# Reading an antibody interface on a helical Bradyrhizobium protein

An arginine sits in the middle of this helical binding site, where the starting antibody meets it with an aspartate, a phenylalanine and an arginine of its own. The target is a TIGR02449 family protein from Bradyrhizobium, and the binder is an antibody Fv. All structures and binding outcomes here come from computation, not measurement.

Target sequence: MDEFVMLLAELDRCKAEFQHLQNELNLANGAGPTDRAALQDAARRMSGIAARLEAVMRAISKGTESGVH

Starting Fv: VH: QVQLQQSGPRLVRPSQTLSLTCAISGDSITSSNVIWSWIRQSPSRGLEWLGRTFPKLRGGDDYAVSVKSRITVNPDTSRNQFTLQLNSVTPEDTALYYCAREALARRSHGYYFDYWGQGTLVTVSS VL: QSALTQPASVSGSPGQSITISCTGTSSDAGYYRYVSWYQQHPDKAPKVLLYEVSKRPSGVSSRFSGSKSGNTASLTISGLQAEDQADYHCSSDGYSFTVVFGGGTKLTVL

Predicted structure:
Amino acid sequence: MDEFVMLLAELDRCKAEFQHLQNELNLANGAGPTDRAALQDAARRMSGIAARLEAVMRAISKGTESGVH
Amino acid sequence: QVQLQQSGPRLVRPSQTLSLTCAISGDSITSSNVIWSWIRQSPSRGLEWLGRTFPKLRGGDDYAVSVKSRITVNPDTSRNQFTLQLNSVTPEDTALYYCAREALARRSHGYYFDYWGQGTLVTVSS
Amino acid sequence: QSALTQPASVSGSPGQSITISCTGTSSDAGYYRYVSWYQQHPDKAPKVLLYEVSKRPSGVSSRFSGSKSGNTASLTISGLQAEDQADYHCSSDGYSFTVVFGGGTKLTVL
């Protein structure tokens, strides 16, 4: 149960990061053209979010295999 | 009662690696819902979070952008401790270094630093 | 540069209430969801006062309260006492799974 709460908190942080990135991209789009460096930074940040989600999904799968909860 | 006891050198030469150790008592480094961090404090700046190790979440280590290329935080489960390595130090790395535990309370969604080590003043100079 | 801005100093007299602000530099107010506050006396490690904006850990006086509006979190100390003279730091989640601290506020009790 405590481990599940930890994983929910990590999912919430991933959601927050995605929302921040989305808001930043929307503001840049409204302010004018986005340069190549900004797009590369956005891609790097999206890749980081994906890696964190994979780590969380792996931990959830391990807990399910244990049969504890 | 949880206690964090720091050790390591207090003087490091420029270009060398700063290495500090935080020994944990009253808790396990692999406890659920906790993360283990290093934080520093300089006289001209406030507290600066450096990085963390999250043993219960593989791939959950994070580092501050300012030091990401030079830092590693490593757990040592057999000794119930974690270490800071900061490579290629300069005089700007002179600071008071703290280790700290980040905890997630019941029904909480964010971590906070509930226990801190005693601090280690590290001077980087020739 | 800190991503969280605090006043450098505040002061108050015993018995008064004072408020210390902590303002995020990002226009995205959701970025600063889980603000925590720390008290630090001279030559001592910081001690947590509040987490998740307004929640108090066991053993922390109810004289310490917190709130948040938009990008600004506030720590309020009521019934100010001489031992409250210390540095106060705010912290929140930062960019890309990091943690940031405010620059700190020195509270002087007059």
């Amino acid at each position: 149960m405590d481990e599940f709460v930890m994983l929910l908190a990590e999912l919430d942080r991933c959601k927050a990061e995605f929302q921040h990135l989305q808001n930043e991209l929307n503001l840049a789009n409204g302010a004018g053209p986005t340069d190549r460096a900004a797009l590369q930074d956005a891609a790097r940040r999206m890749s980081g979010i994906a890696a964190r989600l994979e780590a969380v999904m792996r931990a959830i799968s391990k807990g399910t295999e244990s049969g504890v909860h | 009662q949880v206690q964090l006891q720091q050790s390591g050198p207090r003087l490091v030469r420029p270009s060398q690696t700063l290495s500090l150790t935080c020994a944990i008592s009253g808790d396990s480094i692999t406890s659920s819902n906790v993360i283990w961090s290093w934080i520093r404090q300089s006289p001209s700046r406030g507290l600066e979070w450096l990085g963390r190790t999250f043993p219960k979440l593989r791939g959950g280590d994070d580092y501050a952008v300012s030091v990401k290329s030079r830092i590693t935080v490593n757990p040592d489960t057999s000794r119930n401790q974690f270490t800071l390595q900061l490579n290629s130090v300069t005089p700007e790395d002179t600071a008071l270094y703290y280790c700290a535990r980040e905890a997630l309370a019941r029904r909480s969604h964010g971590y906070y630093f509930d226990y801190w080590g005693q601090g280690t003043l590290v001077t980087v100079s020739s | 540069q800190s991503a969280l801005t605090q006043p450098a100093s505040v002061s108050g007299s015993p018995g008064q209430s004072i408020t210390i602000s902590c303002t995020g530099t990002s226009s995205d107010a959701g970025y600063y969801r889980y603000v925590s506050w720390y008290q630090q006396h001279p030559d001592k490690a910081p001690k947590v006062l509040l987490y998740e904006v307004s929640k108090r850990p066991s053993g922390v006086s109810s004289r310490f309260s917190g709130s948040k509006s938009g990008n600004t979190a506030s720590l309020t100390i009521s019934g100010l006492q001489a031992e409250d003279q210390a540095d106060y730091h705010c912290s929140s989640d930062g960019y890309s799974f990091t943690v940031v601290f405010g620059g700190g506020t020195k509270l002087t009790v007059l």

Binder residues carry H: for the heavy chain or L: for the light chain and are numbered sequentially along each, not by an antibody convention. Target residues, such as that central R13, have no prefix. Each trial is compared with the baseline, the best design so far.

## The light chain beside E17, H20 and R45

Trial 1 makes the substitution L:S96E in CDR-L3, where the serine hydrogen-bonds to E17 through its backbone. Predicted affinity rises, and the variant becomes the baseline. The glutamate keeps the backbone bond, forms a salt bridge with R44 and rests against R45, which L:Y95 stops touching. A longer, acidic side chain probably helps by reaching a basic patch that serine cannot.

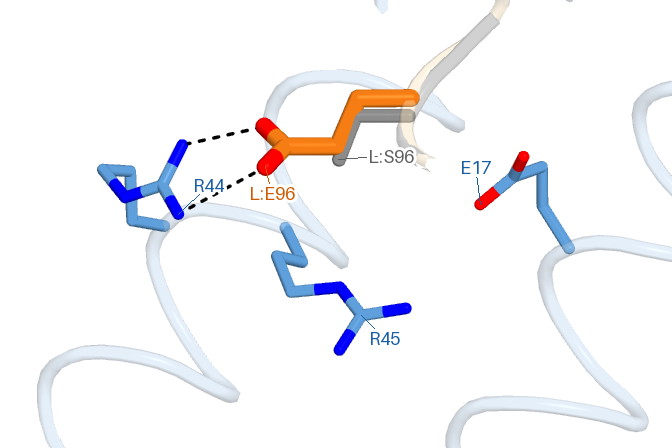
L:S96E beside E17, R44 and R45, with the old side chain in gray, the new one in orange and target residues in blue. Each close-up shows one of several predicted models, with close polar atoms joined by dashes; only those that persist from model to model count as bonds in the text.

Trial 2 tests L:Y95R, replacing a tyrosine that now lies against H20. The ranking hardly moves, so the tyrosine stays. The arginine pairs with E24 but comes close to R45, while L:G30 and L:Y31 gain hydrogen bonds to the target. Repulsion from R45 may offset these gains.

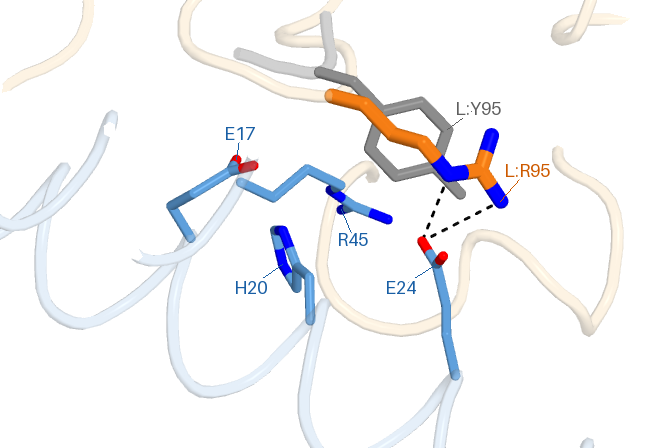
L:Y95R among E17, H20, E24 and R45.

## Heavy and light loops around the site

In trial 3, H:G60L adds a side chain to CDR-H2 where glycine only grazes the target's R52. It is predicted to be tolerated, without benefit, and is not kept. The leucine contacts R52 and A55, and its backbone hydrogen-bonds to R52. Elsewhere H:I35 gains M6, H:N33 loses D2 and H:L57 trades E10 for E3, which suggests that contact is redistributed more than increased.

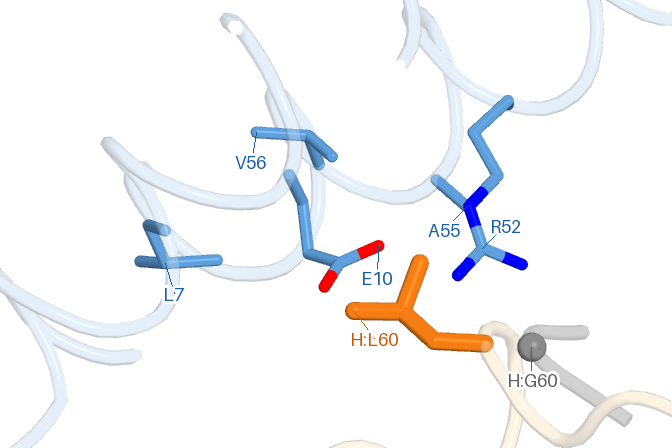
H:G60L with L7, E10, R52, A55 and V56.

Trial 4 combines H:S32R + L:Y95K + L:F97E. The serine touches D2 and the tyrosine H20, while the phenylalanine nestles among R13, C14, E17, I49 and R52. This variant ranks far worse and is dropped. It cannot be placed reliably on the target, so its contacts are unknown. Putting a charge in place of a well-surrounded ring is a plausible cause, but the trial does not separate the substitutions.

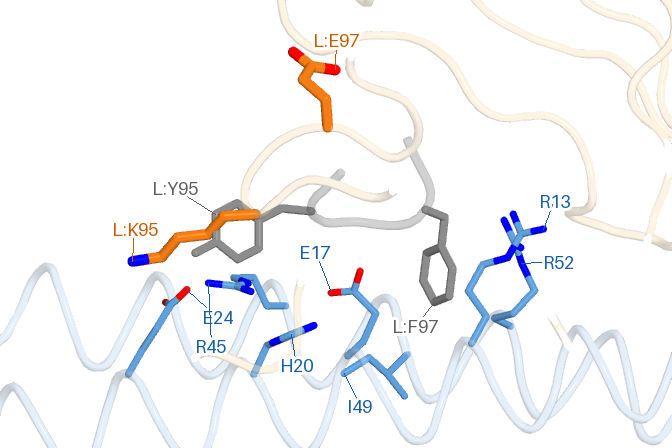
L:F97E and L:Y95K, overlaid on the earlier design's pose, with R13, E17, H20, E24, R45, I49 and R52.

Trial 5 is H:R58E + H:H109Y + L:Y95R. Beforehand, H:R58 brushes the target's A55 and R58, H:H109 in CDR-H3 rests on A9, and L:Y95 meets H20. Predicted affinity is about level, and the baseline stands. H:E58 remains peripheral, H:Y109 spreads over V5, L8, A9 and D12, and L:R95 again pairs with E24 close to R45. Broader contact does not necessarily improve the prediction.

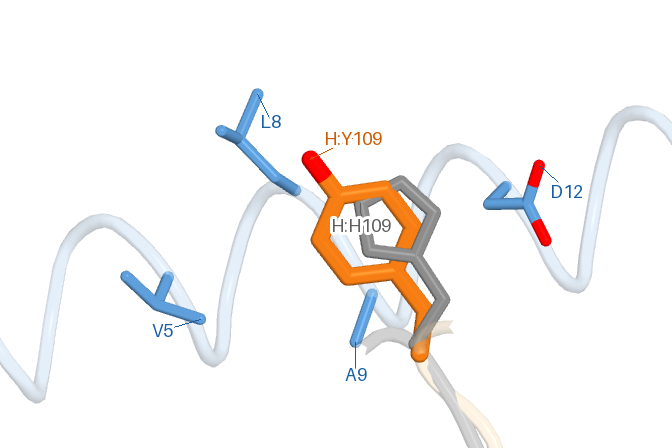
H:H109Y alongside V5, L8, A9 and D12.

Trial 6 introduces H:D61W at a CDR-H2 position that only skims R52. The result is an equivalent predicted binder, which is not retained. Tryptophan makes as little contact as aspartate did, while E10 gains a hydrogen bond from H:Y111 and loses H:L57. The position is probably too peripheral for its size or charge to matter much.

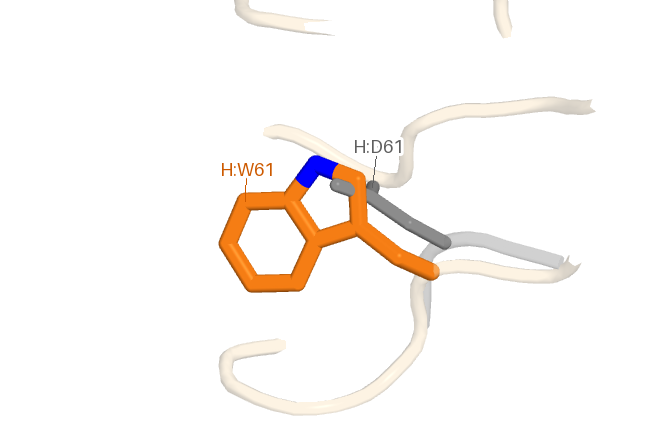
H:D61W, with no target residue near enough to draw.

Trial 7, L:D28Q, replaces a CDR-L1 aspartate that hydrogen-bonds to N23. The variant ranks alongside the baseline, which is kept. Glutamine finds no lasting partner, so the N23 bond seems to be worth little, as is common where water can take over a polar contact.

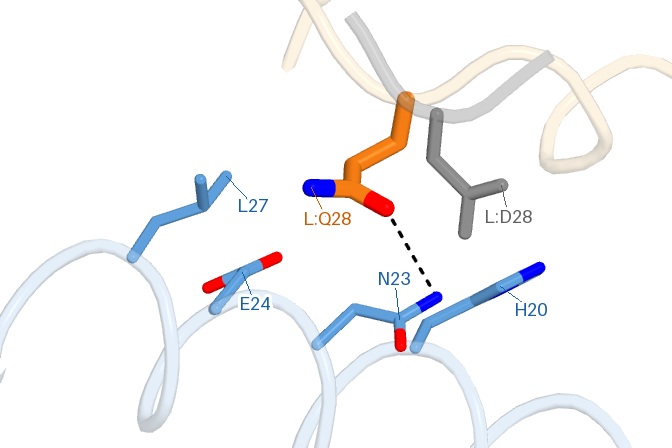
L:D28Q near H20, N23, E24 and L27.

Trial 8 brings together H:G60L + H:G110T + L:Y95R. H:G60 grazes R52, H:G110 has no consistent contact, and L:Y95 lies against H20. The combination ranks better, and all three substitutions enter the baseline. H:L60 meets R52 and V56, H:T110 lightly touches R13, and L:R95 forms its E24 salt bridge, still near R45. H:Y111 gains a hydrogen bond to E10, H:I35 reaches M6, H:L57 shifts from E10 to L7, and H:N33 releases D2.

The leucine and arginine were each neutral alone. Threonine might steady CDR-H3 by replacing a flexible glycine, or the substitutions might cooperate. Without H:G110T on its own, the credit belongs to the set.

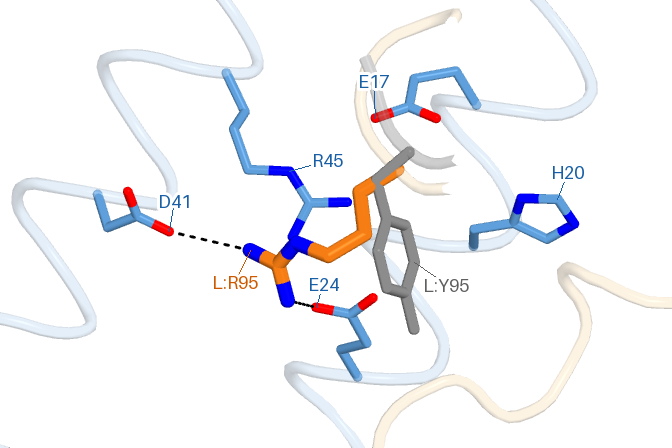
L:Y95R with E17, H20, E24, D41 and R45.

## CDR-H3 and the helix from V5 to R13

Trial 9 makes H:H109R, where the histidine contacts A9 and D12 and hydrogen-bonds to the latter. Predicted affinity holds steady, and histidine is retained. Arginine forms a salt bridge with D12 and stretches along V5, L8 and A9. However, H:I35 and H:F54 lose M6, and H:L60 loses V56, which may cancel the local gain.

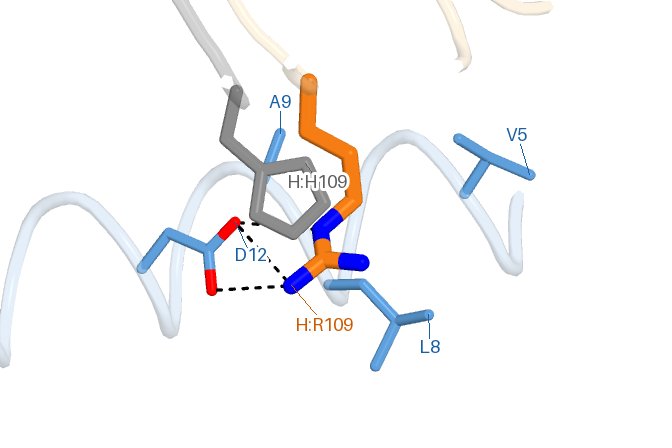
H:H109R next to V5, L8, A9 and D12.

Trial 10 tests H:L104Y + H:H109Y + L:D93Y. The leucine covers V5 and A9, the histidine engages A9 and D12, and the aspartate makes a salt bridge with R13. The variant is a far poorer predicted binder and is set aside. H:Y104 keeps only A9, H:Y109 touches A9 and D12 without the hydrogen bond, and L:Y93 lies against R13 with a hydrogen bond in place of the charge pair. The bond from H:Y111 to E10 also disappears. Since H:H109Y was tolerated in trial 5, suspicion leans toward the other substitutions or the combined bulk of the rings.

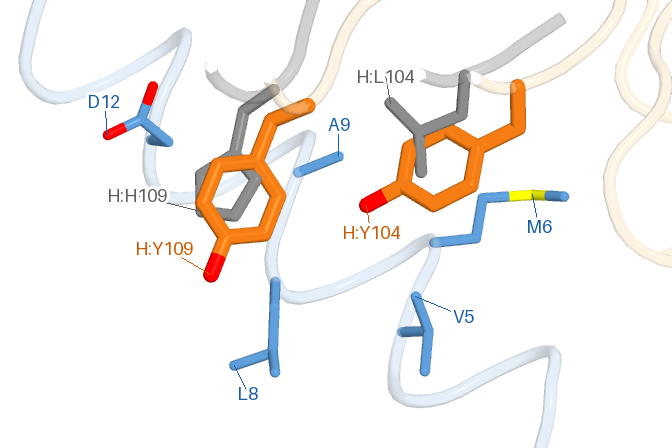
H:H109Y and H:L104Y with V5, M6, L8, A9 and D12.

Trial 11 rewrites consecutive residues with H:H109W + H:T110L + H:Y111L. In the baseline, H:H109 holds A9 and D12, H:T110 brushes R13, and H:Y111 leans on R13 while hydrogen-bonding to E10. Predicted affinity falls sharply, so none is kept. The tryptophan covers V5, L8, A9 and D12 and adds a backbone hydrogen bond to R13, but H:L110 has no stable contact and H:L111 only skims M6 and R13. Losing the tyrosine's ring and hydroxyl is a likely contributor, though an altered loop shape could also be responsible.

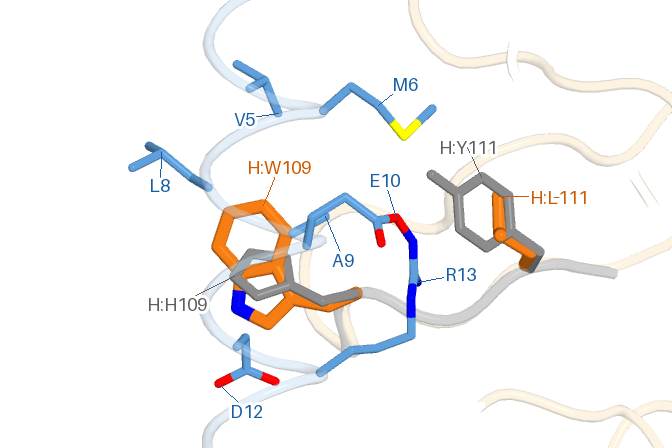
H:H109W and H:Y111L with V5, M6, L8, A9, E10, D12 and R13.

## The surface around R13 and R52

Trial 12 is H:R58E + H:L60G + L:D93E. The arginine is in marginal contact with A55, the leucine sits against R52 and V56, and the aspartate pairs with R13. The set is predicted to be tolerated but no better, leaving the baseline unchanged. H:E58 stays marginal, H:G60 gives up most of the leucine's contact, and L:E93 preserves the salt bridge. This suggests that either acid can serve R13 and that the leucine is dispensable here, perhaps because H:K56 and H:L57 pick up M6 and A55, respectively.

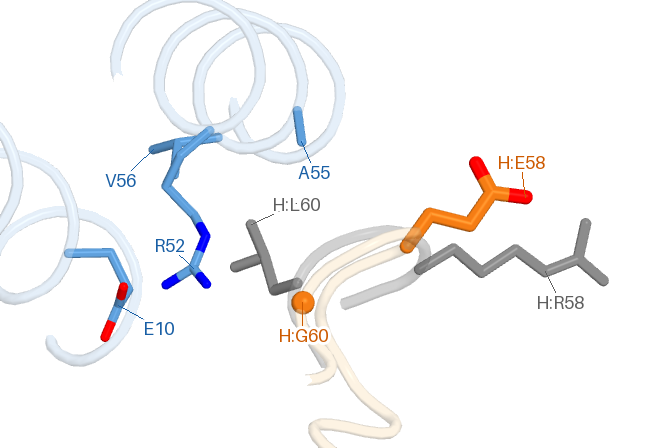
H:L60G and H:R58E near E10, R52, A55 and V56.

Trial 13 applies H:L104V + L:E96Y + L:F97M. H:L104 touches V5 and A9; L:E96 engages E17, R44 and R45; and L:F97 fits among R13, C14, E17 and R52. The variant ranks worse and is not carried forward. Valine loses A9, tyrosine keeps E17 and R45 but forfeits the R44 salt bridge, and methionine reaches the same residues as the phenylalanine. A cost from the missing salt bridge would agree with trial 1, although either of the other substitutions may contribute.

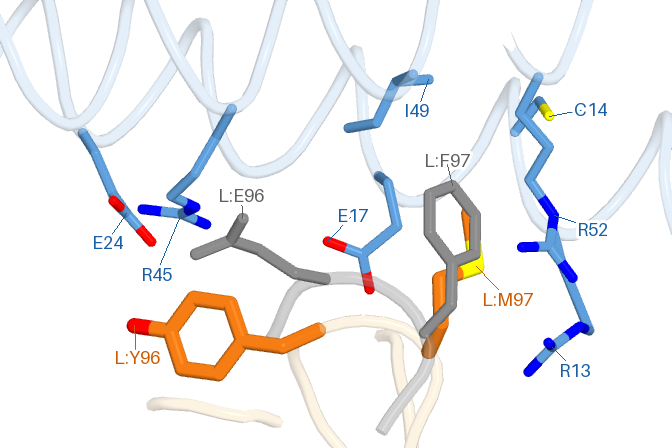
L:F97M and L:E96Y with R13, C14, E17, E24, R45, I49 and R52.

Trial 14 makes L:F97E alone, replacing the ring that lies against R13, C14, E17 and R52. It is predicted to be severely damaging, and phenylalanine stays. The glutamate makes no persistent contact, H:D62 loses its salt bridge to R52, and L:E96 ends up near the like-charged D41. Nearby arginines might seem to invite an acid, but the ring probably uses the nonpolar stems of their side chains, and E17 may repel a carboxylate. This substitution could also be enough to account for trial 4.

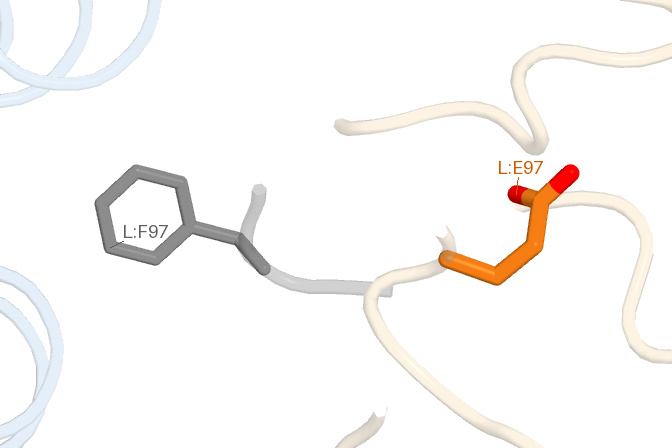
L:F97E, with the old binder overlaid on the new pose and no target residue close enough to draw.

## CDR-H1 at the target's N-terminal end

Trial 15 introduces H:N33V, where asparagine makes only glancing contact with D2, V5 and M6. Predicted affinity is essentially unchanged, as is the baseline. Valine settles against D2, H:R106 gains a salt bridge to D2 and H:L60 reaches E10, while H:L57 loses L7. The contacts do not explain why these gains bring no benefit.

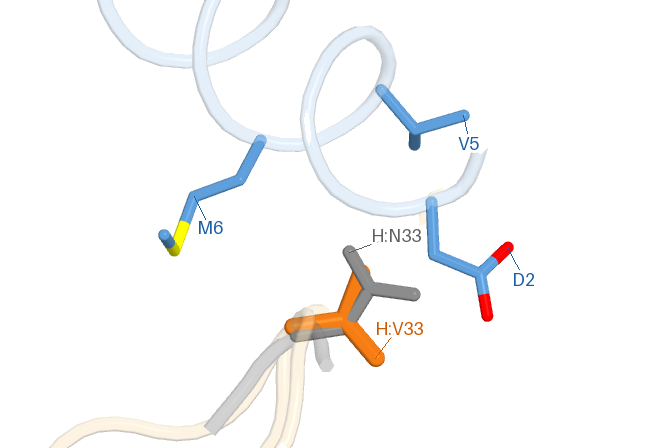
H:N33V beside D2, V5 and M6.

Trial 16 lengthens the same loosely engaged asparagine with H:N33Q. It ranks about level with the baseline and is not adopted. Glutamine lies against V5 and M6, but H:I35 loses M6 and H:Y111 loses its bond to E10. With both a branched nonpolar residue and a longer amide accepted, this position appears permissive.

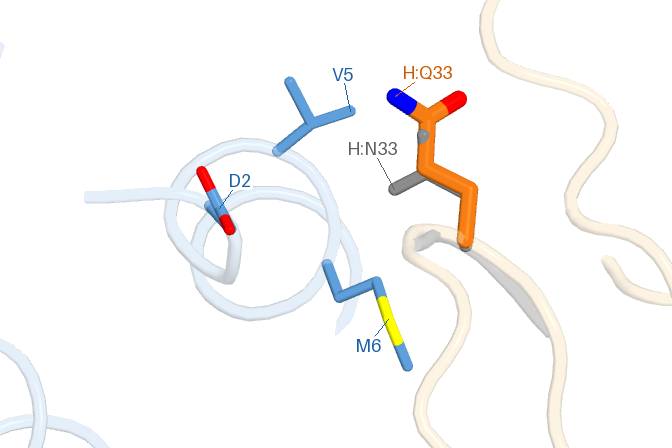
H:N33Q with D2, V5 and M6.

## CDR-H2 and CDR-L3, from R52 to E24

Trial 17 combines H:L60R + L:R95E + L:F97Y. The leucine touches R52 and V56, the arginine pairs with E24 near R45, and the phenylalanine contacts R13, C14, E17 and R52. The outcome is a much poorer predicted binder, and the baseline remains. No dependable bound structure emerges, so explanations are tentative. H:R60 could repel R52, L:E95 could repel E24, and the hydroxyl of L:Y97 might fit poorly in a snug space.

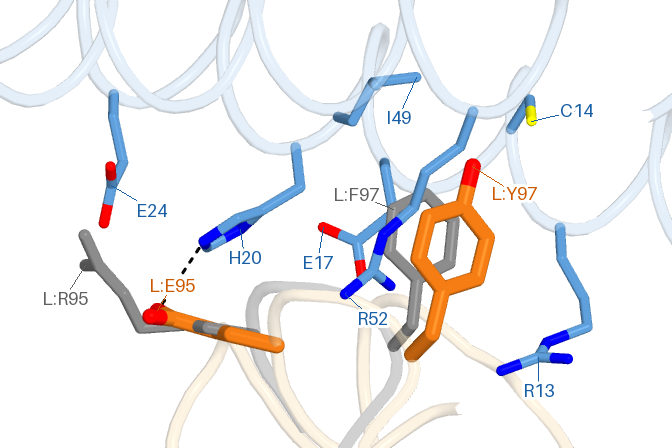
L:F97Y and L:R95E with R13, C14, E17, H20, E24, I49 and R52.

## The whole interface

The best design overall comes from trial 8 and carries H:G60L + H:G110T + L:Y95R + L:S96E. It ranks far better than the start, and its interface is predicted with moderate confidence.

Final Fv: VH: QVQLQQSGPRLVRPSQTLSLTCAISGDSITSSNVIWSWIRQSPSRGLEWLGRTFPKLRGLDDYAVSVKSRITVNPDTSRNQFTLQLNSVTPEDTALYYCAREALARRSHTYYFDYWGQGTLVTVSS VL: QSALTQPASVSGSPGQSITISCTGTSSDAGYYRYVSWYQQHPDKAPKVLLYEVSKRPSGVSSRFSGSKSGNTASLTISGLQAEDQADYHCSSDGREFTVVFGGGTKLTVL

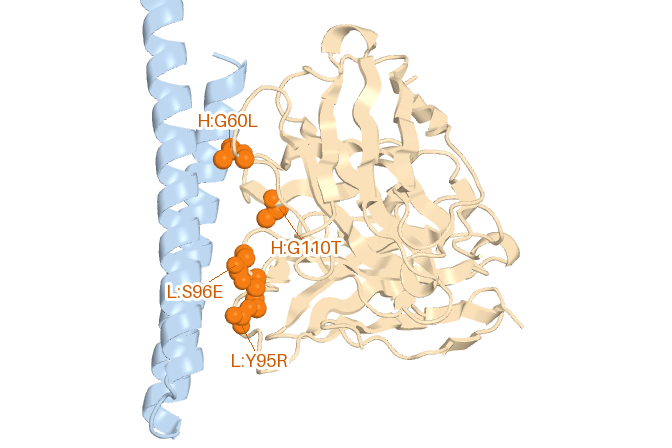
The final complex, with the target in pale blue, the binder in pale orange and side chains that differ from the start as orange spheres.

The predictions most clearly favor phenylalanine at L:97, set among R13, C14, E17 and R52, and glutamate at L:96, within reach of R44. Less directly, combined substitutions support keeping an acid at L:93 for R13, tyrosine at H:111 for E10 and R13, and leucine at H:104 over V5 and A9. H:L60, H:T110 and L:R95 are favored as a group.

There is latitude at H:33, H:58, H:61 and L:28, and H:109 accepts histidine, arginine or, in one combination, tyrosine, though none of these swaps brings a predicted gain. The predictions argue most firmly against glutamate at L:97. They also disfavor combinations that add bulky rings while removing the partners of R13 and E10, or that put like charges beside R52 and E24.